Q: What is the target, and where does the binder sit?

A: It is a FeoA domain protein from Eubacteriales. A nanobody sits against a site made of helices, a strand and nearby loops. All structures and binding outcomes here are computed, not measured.

Q: The target sequence is: MPLLLAETGTSYTIVRICGSEKIKHYLESLGFIAGTAIVVVSKFNDYFLVNVKGSRIGIGREMAKRVIIR

The starting nanobody is: EVQLVESGGGLVKPGGSLRLSCAASGFFSSFPLVAWFRQAPGKEREFVSAISKGGSTYYARSVKGRFTISRDNAKNSLYLQMNSLRAEDTAVYYCAAGLVFIGYYQEKVYIYWGQGTLVTVSS

Predicted starting complex, target first:
């Protein structure tokens, strides 16, 4: 399911990134790599604060649609 | 593909002012974060200022109170008003746009970059 639908405080695993090669490379360089754990710390209508590899990253709604989790 | 083009650089005396512009070929309003960086000769590129989609503004300590960042979403443009310029402000200034917030001062947050415009502050 997309990260957009994640519950806060629950640990998920990144499955894949949807999008162009440029978008994939960008998100992967920031730690959004398949098999990596991700937690949504806070979420607002247009903004998601996530924890990935110990880093707190703010991600917009459009990018949260592109991160696929299980 | 988003392209960013800076303009407005030039030669100015200390205490003077310049206004930098950055035109985007894409939808600037869709970026959570847009920013100015600069690189002085022989130095690493450094953060200058950023503005979020929500309108929050951020400044490096060295420029706070002298520089003002703004954006015009209708014109797909980012601006940097630089007042009270000093010799240490001499650098190539870069416009950048990012798709995530992680640390507005970090270069890795920014996916799209302009070619740069030179600002020289000299008496």

Numbering each chain sequentially, not by an antibody scheme, how do they meet?

A: Mostly through the binder's CDR3 loop, which covers target Lys22, Tyr26, Leu30 and Met63 on the helical surface, Ile57 to Ile59 on the strand, and Tyr47 in a loop. Each variant is compared with the reference, the best design so far.

Q: Binder Phe101 rests against target Tyr47 and Gly58, with a backbone hydrogen bond to Gly58. What does F101L do?

A: It comes out about level, so the reference stays. Leucine loses the Tyr47 contact but keeps both interactions with Gly58, suggesting the ring is dispensable.

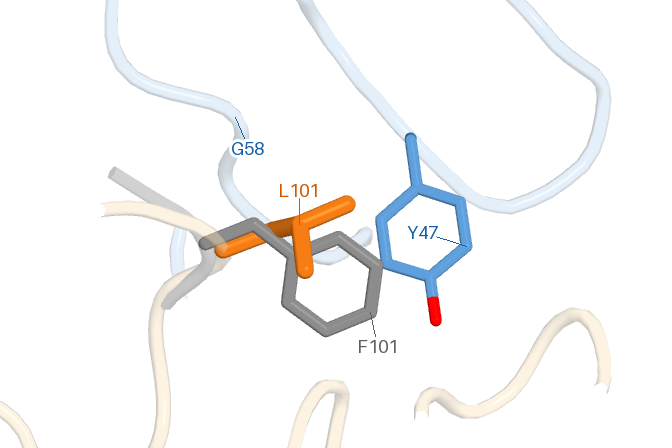
F101L beside target Tyr47 and Gly58, with the old side chain gray, the new one orange and target residues blue. These views use one predicted model apiece and draw its polar contacts as dashes; the description keeps to bonds found in a majority of the models.

Q: Binder Tyr110 only grazes target Tyr26. What about Y110S?

A: The variant is inferior by the score and has no reliable pose. So faint a contact does not explain the loss.

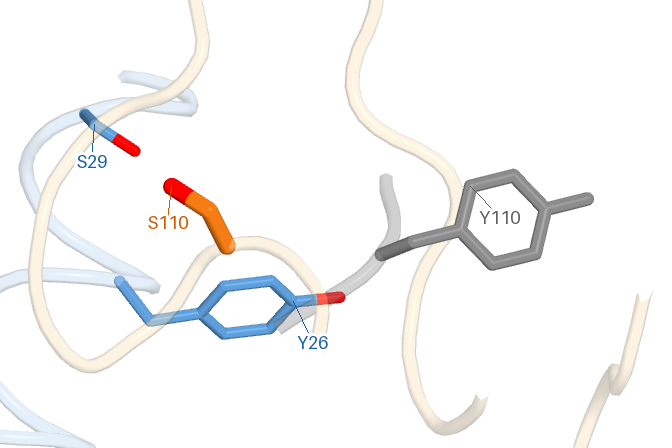
Y110S laid onto the reference pose, near target Tyr26 and Ser29.

Q: Binder Val100 nestles among target Tyr26, Leu30, Ile57 and Ile59, and its backbone hydrogen-bonds to Tyr26. How does V100L fare?

A: It is expected to be a weaker binder. Its placement is uncertain, but this hydrophobic patch may lack room for a longer side chain.

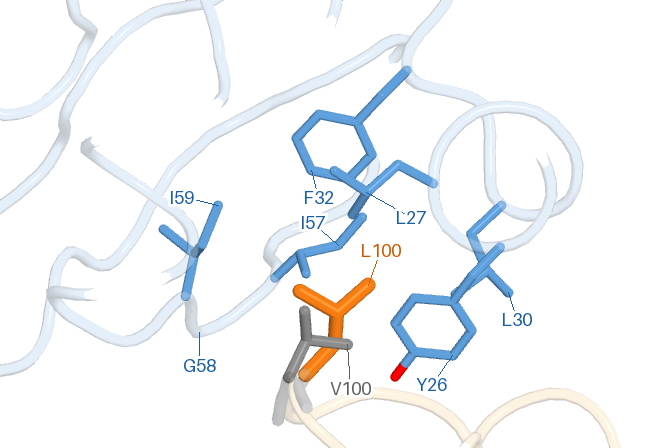
V100L among target Tyr26, Leu30, Ile57 and Ile59.

Q: And V100A at that patch together with I102L, where binder Ile102 leans on target Ile57?

A: The prediction hardly moves, and neither substitution is kept. Both may be tolerated, though the pose is unsettled and their effects cannot be separated.

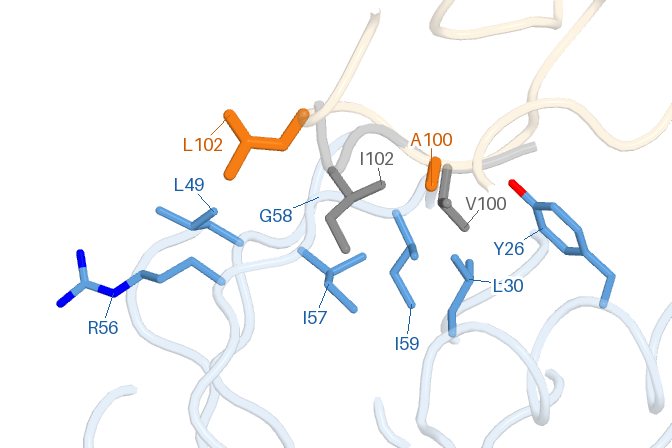
V100A and I102L near target Tyr26, Leu30 and Ile57.

Q: What does Y110N do to the binder tyrosine that skims target Tyr26?

A: It comes out behind in the prediction, with no dependable pose. Since two small polar replacements fare worse, the ring may help shape CDR3.

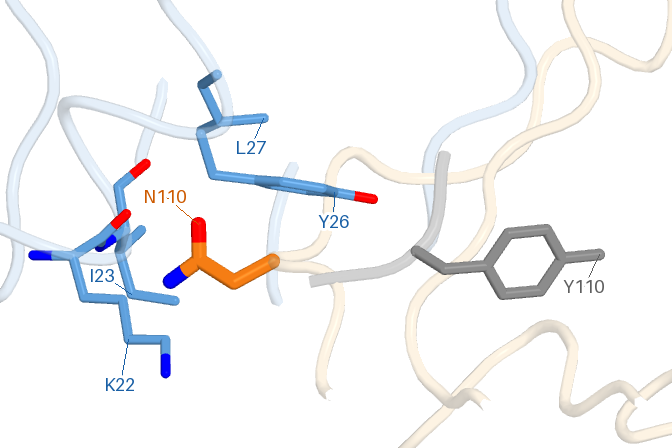
Y110N laid onto the reference pose, near target Lys22, Ile23 and Tyr26.

Q: Binder Gly98 also brushes target Tyr26. What happens with G98S?

A: This variant is superior by the score and becomes the reference. Serine likewise makes little contact with Tyr26, so contacts do not explain the gain. Replacing flexible glycine might steady the loop.

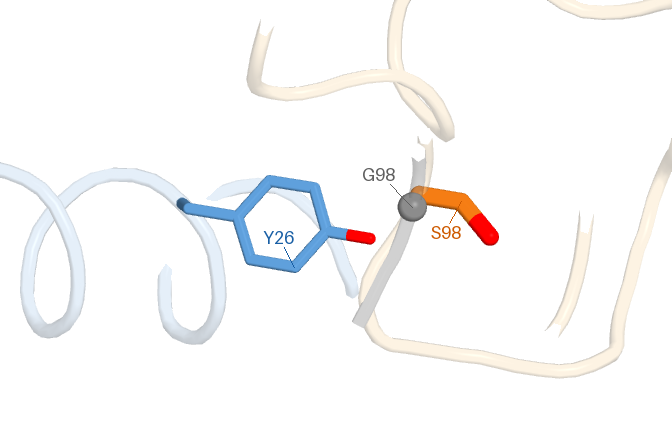
G98S beside target Tyr26.

Q: What if that serine changes through S98I, alongside I111V? Binder Ile111 lies against target Lys22, Ile23 and Tyr26.

A: The pair falls far behind in the prediction and cannot be placed reliably. Isoleucine may crowd the loop, or valine may cover less of the helix; neither is isolated.

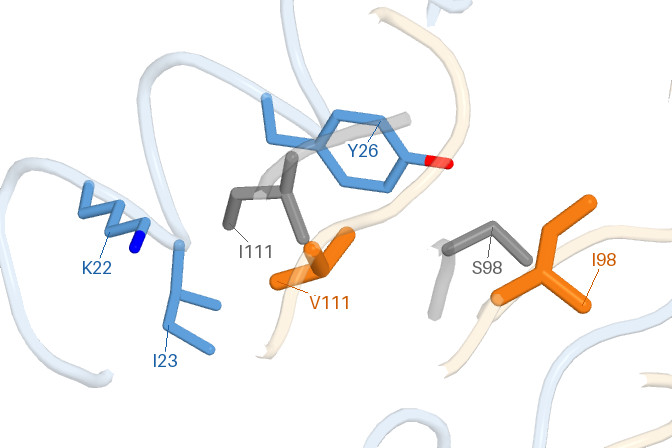
S98I and I111V near target Lys22, Ile23 and Tyr26.

Q: How about V100M with I111F, at the target's hydrophobic patch and helix face respectively?

A: By the model, this variant is less likely to bind. Its contacts are uncertain, but either larger side chain could disturb a close fit.

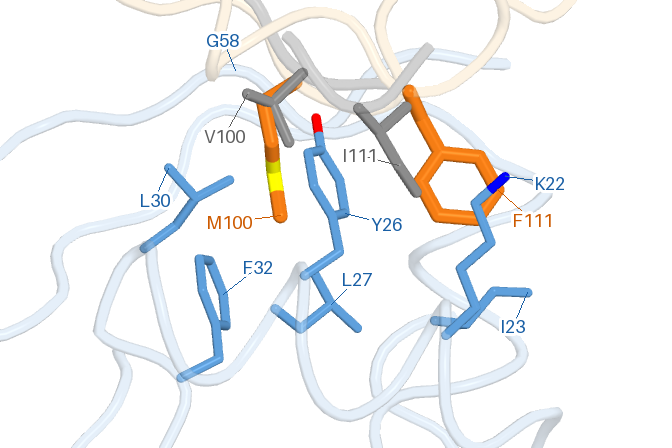
V100M and I111F near target Lys22, Tyr26 and Leu30.

Q: The backbone of binder Val109 hydrogen-bonds to target Tyr26. What follows from V109L?

A: A weaker binder is expected, and no clear pose emerges. Valine branches close to the backbone and may favor the extended shape that presents this bond.

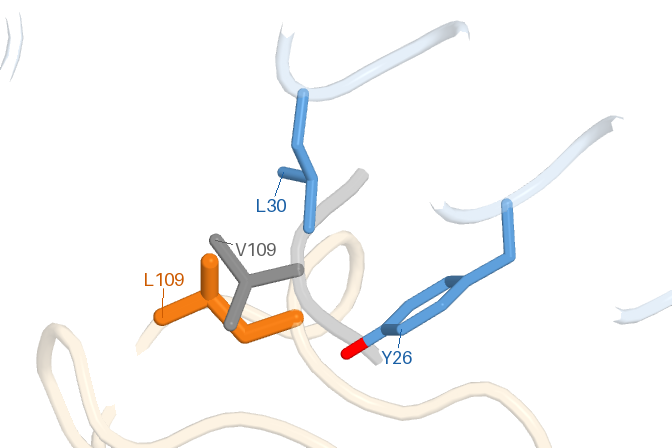
V109L beside target Tyr26 and Leu30.

Q: Binder Val34, in CDR1, has no lasting target contact. What about V34A?

A: It is roughly even by the score and is not carried forward. Alanine also stays clear of the target. Elsewhere, binder Lys53 loses a salt bridge to target Asp46, hinting that the bridge matters little.

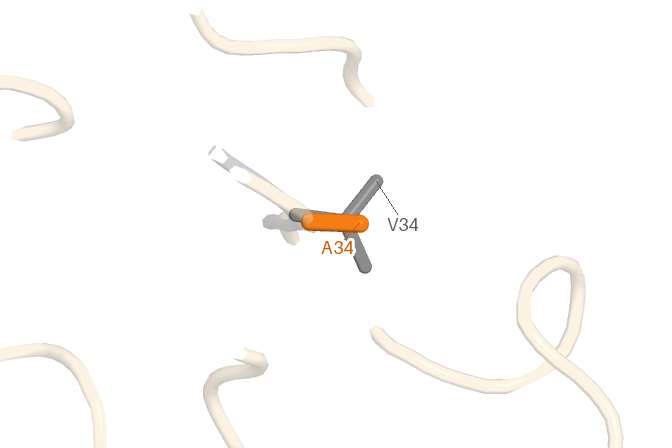
V34A, with no target residue close enough to draw.

Q: Binder Leu99 meets target Tyr26 through packing and a backbone hydrogen bond. How does L99W do with I111L on the helix face?

A: The combination is inferior by the score, and its pose is doubtful. Tryptophan's bulk or leucine's different branching could upset the fit around Tyr26.

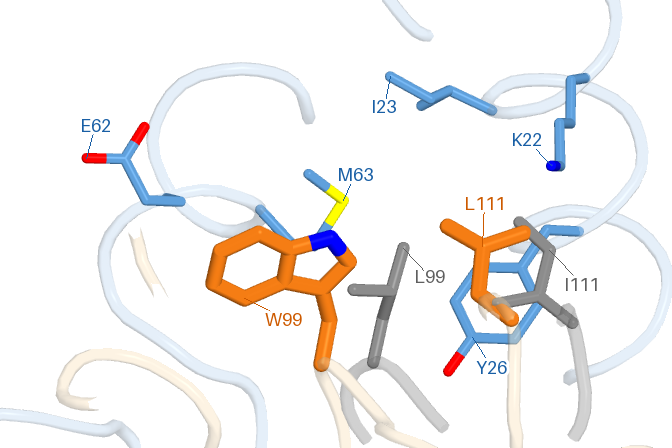
L99W and I111L near target Lys22, Tyr26 and Met63.

Q: Binder Lys53, in CDR2, pairs with target Asp46, while binder Tyr112 rests on target Lys22. What do K53Y and Y112A do together?

A: They make binding less likely, by the model, and leave no trustworthy pose. A charge and a packing surface both go, so either could be responsible.

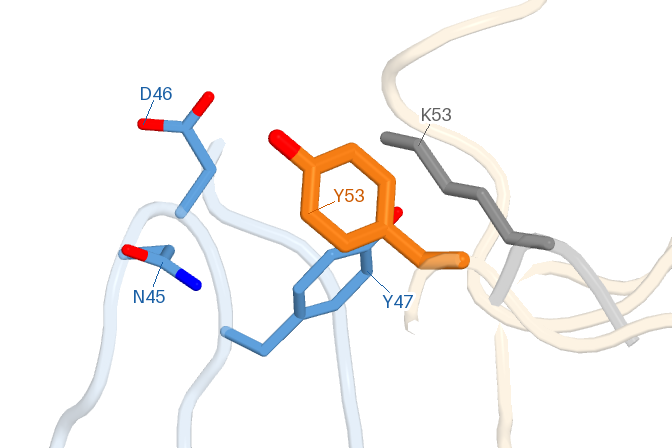
K53Y near target Asn45, Asp46 and Tyr47.

Q: And I111M alone, where isoleucine contacts target Lys22, Ile23 and Tyr26?

A: It comes out behind in the prediction. The new contacts are unclear, but flexible methionine probably fits the helix less well than compact, branched isoleucine.

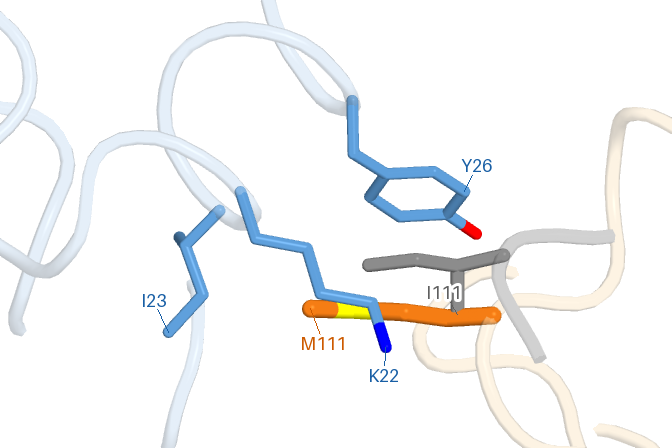
I111M beside target Lys22, Ile23 and Tyr26.

Q: What about V100W at the hydrophobic patch with F101Q? Binder Phe101 currently touches target Tyr47 and shares a backbone hydrogen bond with Gly58.

A: This is expected to be a far weaker binder, with no settled pose. Tryptophan may overfill the patch and glutamine may give up nonpolar packing, though their shares are unknown.

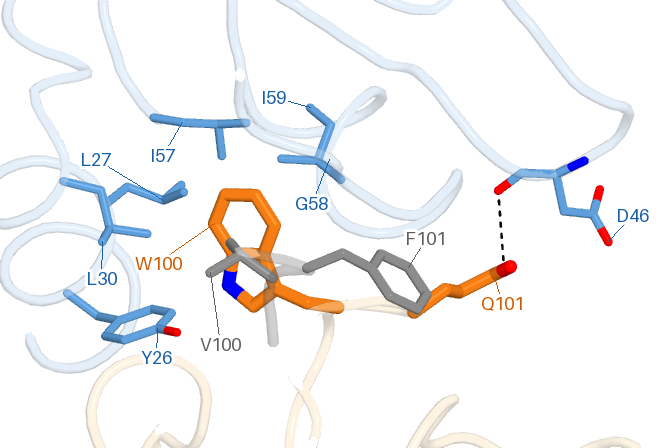
V100W and F101Q near target Tyr26, Leu30, Ile57 and Gly58.

Q: Binder Pro32, in CDR1, makes no consistent target contact. How does P32L fare?

A: It comes out far ahead in the prediction and joins Ser98 in the reference. Leu32 reaches target Ile59, and binder Ser98 gains a hydrogen bond to target Tyr26. The binder loses Lys53's bridge to target Asp46, Val100's backbone bond to target Tyr26 and Lys108's contact with target Leu30. The added hydrophobic packing, perhaps with a resettling of the loops, appears to outweigh those losses.

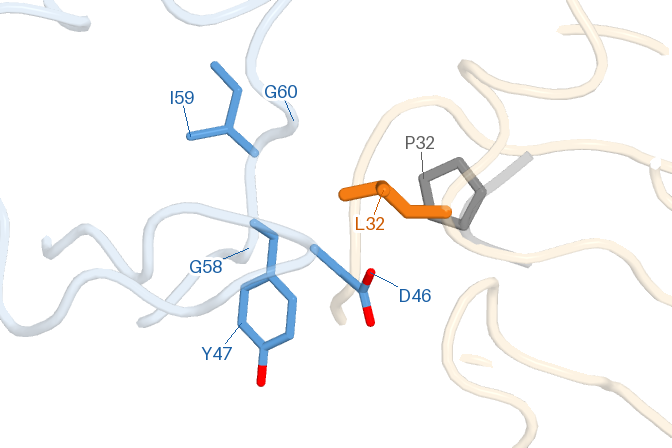
P32L near target Tyr47 and Ile59.

Q: Binder Phe101 now lies against target Tyr47 and Gly58, with its backbone bond intact. What does F101Y change?

A: Little, by the score, so the reference holds. Tyrosine makes the same contacts, and its hydroxyl seems to add nothing.

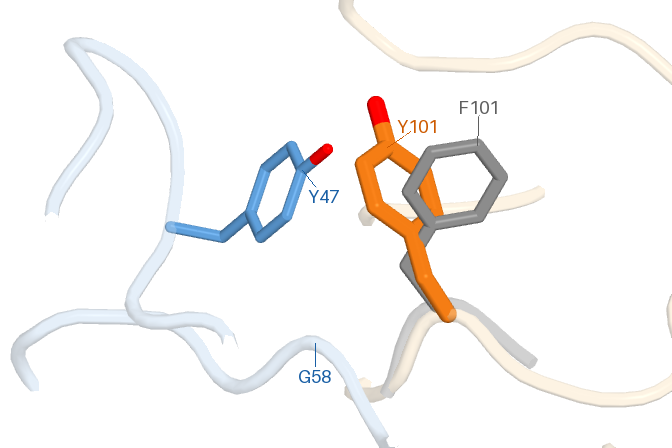
F101Y beside target Tyr47 and Gly58.

Q: And F101L there combined with I102T, where binder Ile102 touches target Ile57?

A: The variant is expected to be a stronger binder, and both substitutions are kept. Leu101 preserves the phenylalanine's contacts. Thr102 still meets Ile57 and adds a hydrogen bond to the backbone of target Arg56. That bond is a plausible cause, since F101L alone is neutral in the starting design, but neither substitution is isolated in this reference.

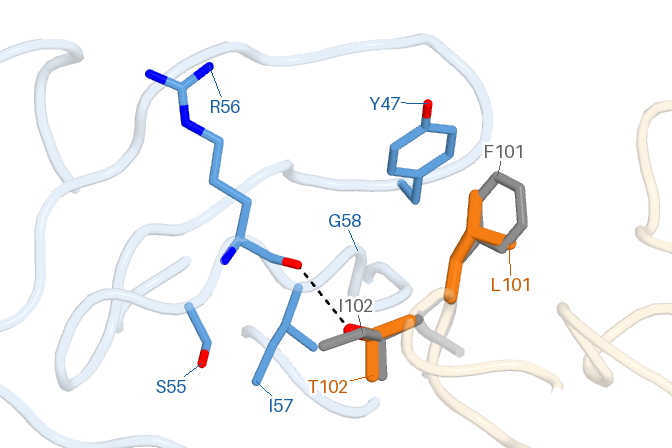
F101L and I102T near target Tyr47, Arg56, Ile57 and Gly58.

Q: Which design is best overall?

A: The one carrying P32L, G98S, F101L and I102T. It is far superior to the start by the score, and its interface is modelled with confidence.

Its sequence is: EVQLVESGGGLVKPGGSLRLSCAASGFFSSFLLVAWFRQAPGKEREFVSAISKGGSTYYARSVKGRFTISRDNAKNSLYLQMNSLRAEDTAVYYCAASLVLTGYYQEKVYIYWGQGTLVTVSS

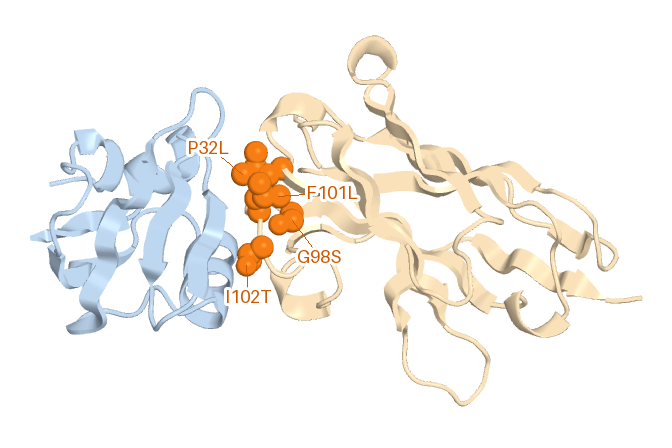
The final complex, with the target pale blue, the binder pale orange and side chains that differ from the start as orange spheres.

Q: What does this target want from a binder?

A: The predictions favor a close fit around target Tyr26, with hydrogen bonds from binder Ser98 and the backbones of Leu99 and Val109. Binder Val100 suits the patch between target Tyr26, Leu30 and Ile57, while binder Ile111 and Tyr112 cover the helix at target Lys22.

Along the target strand, they favor an aliphatic binder Leu32 reaching Tyr47 and Ile59, leucine or an aromatic ring at binder position 101 with its backbone bonded to Gly58, and probably threonine at binder position 102, which can both pack and hydrogen-bond.

On the binder, they disfavor side chains larger than valine at 100, leucine at 109, small polar residues at 110 and replacements for Ile111, although much of the evidence at 100 and 111 comes from paired substitutions.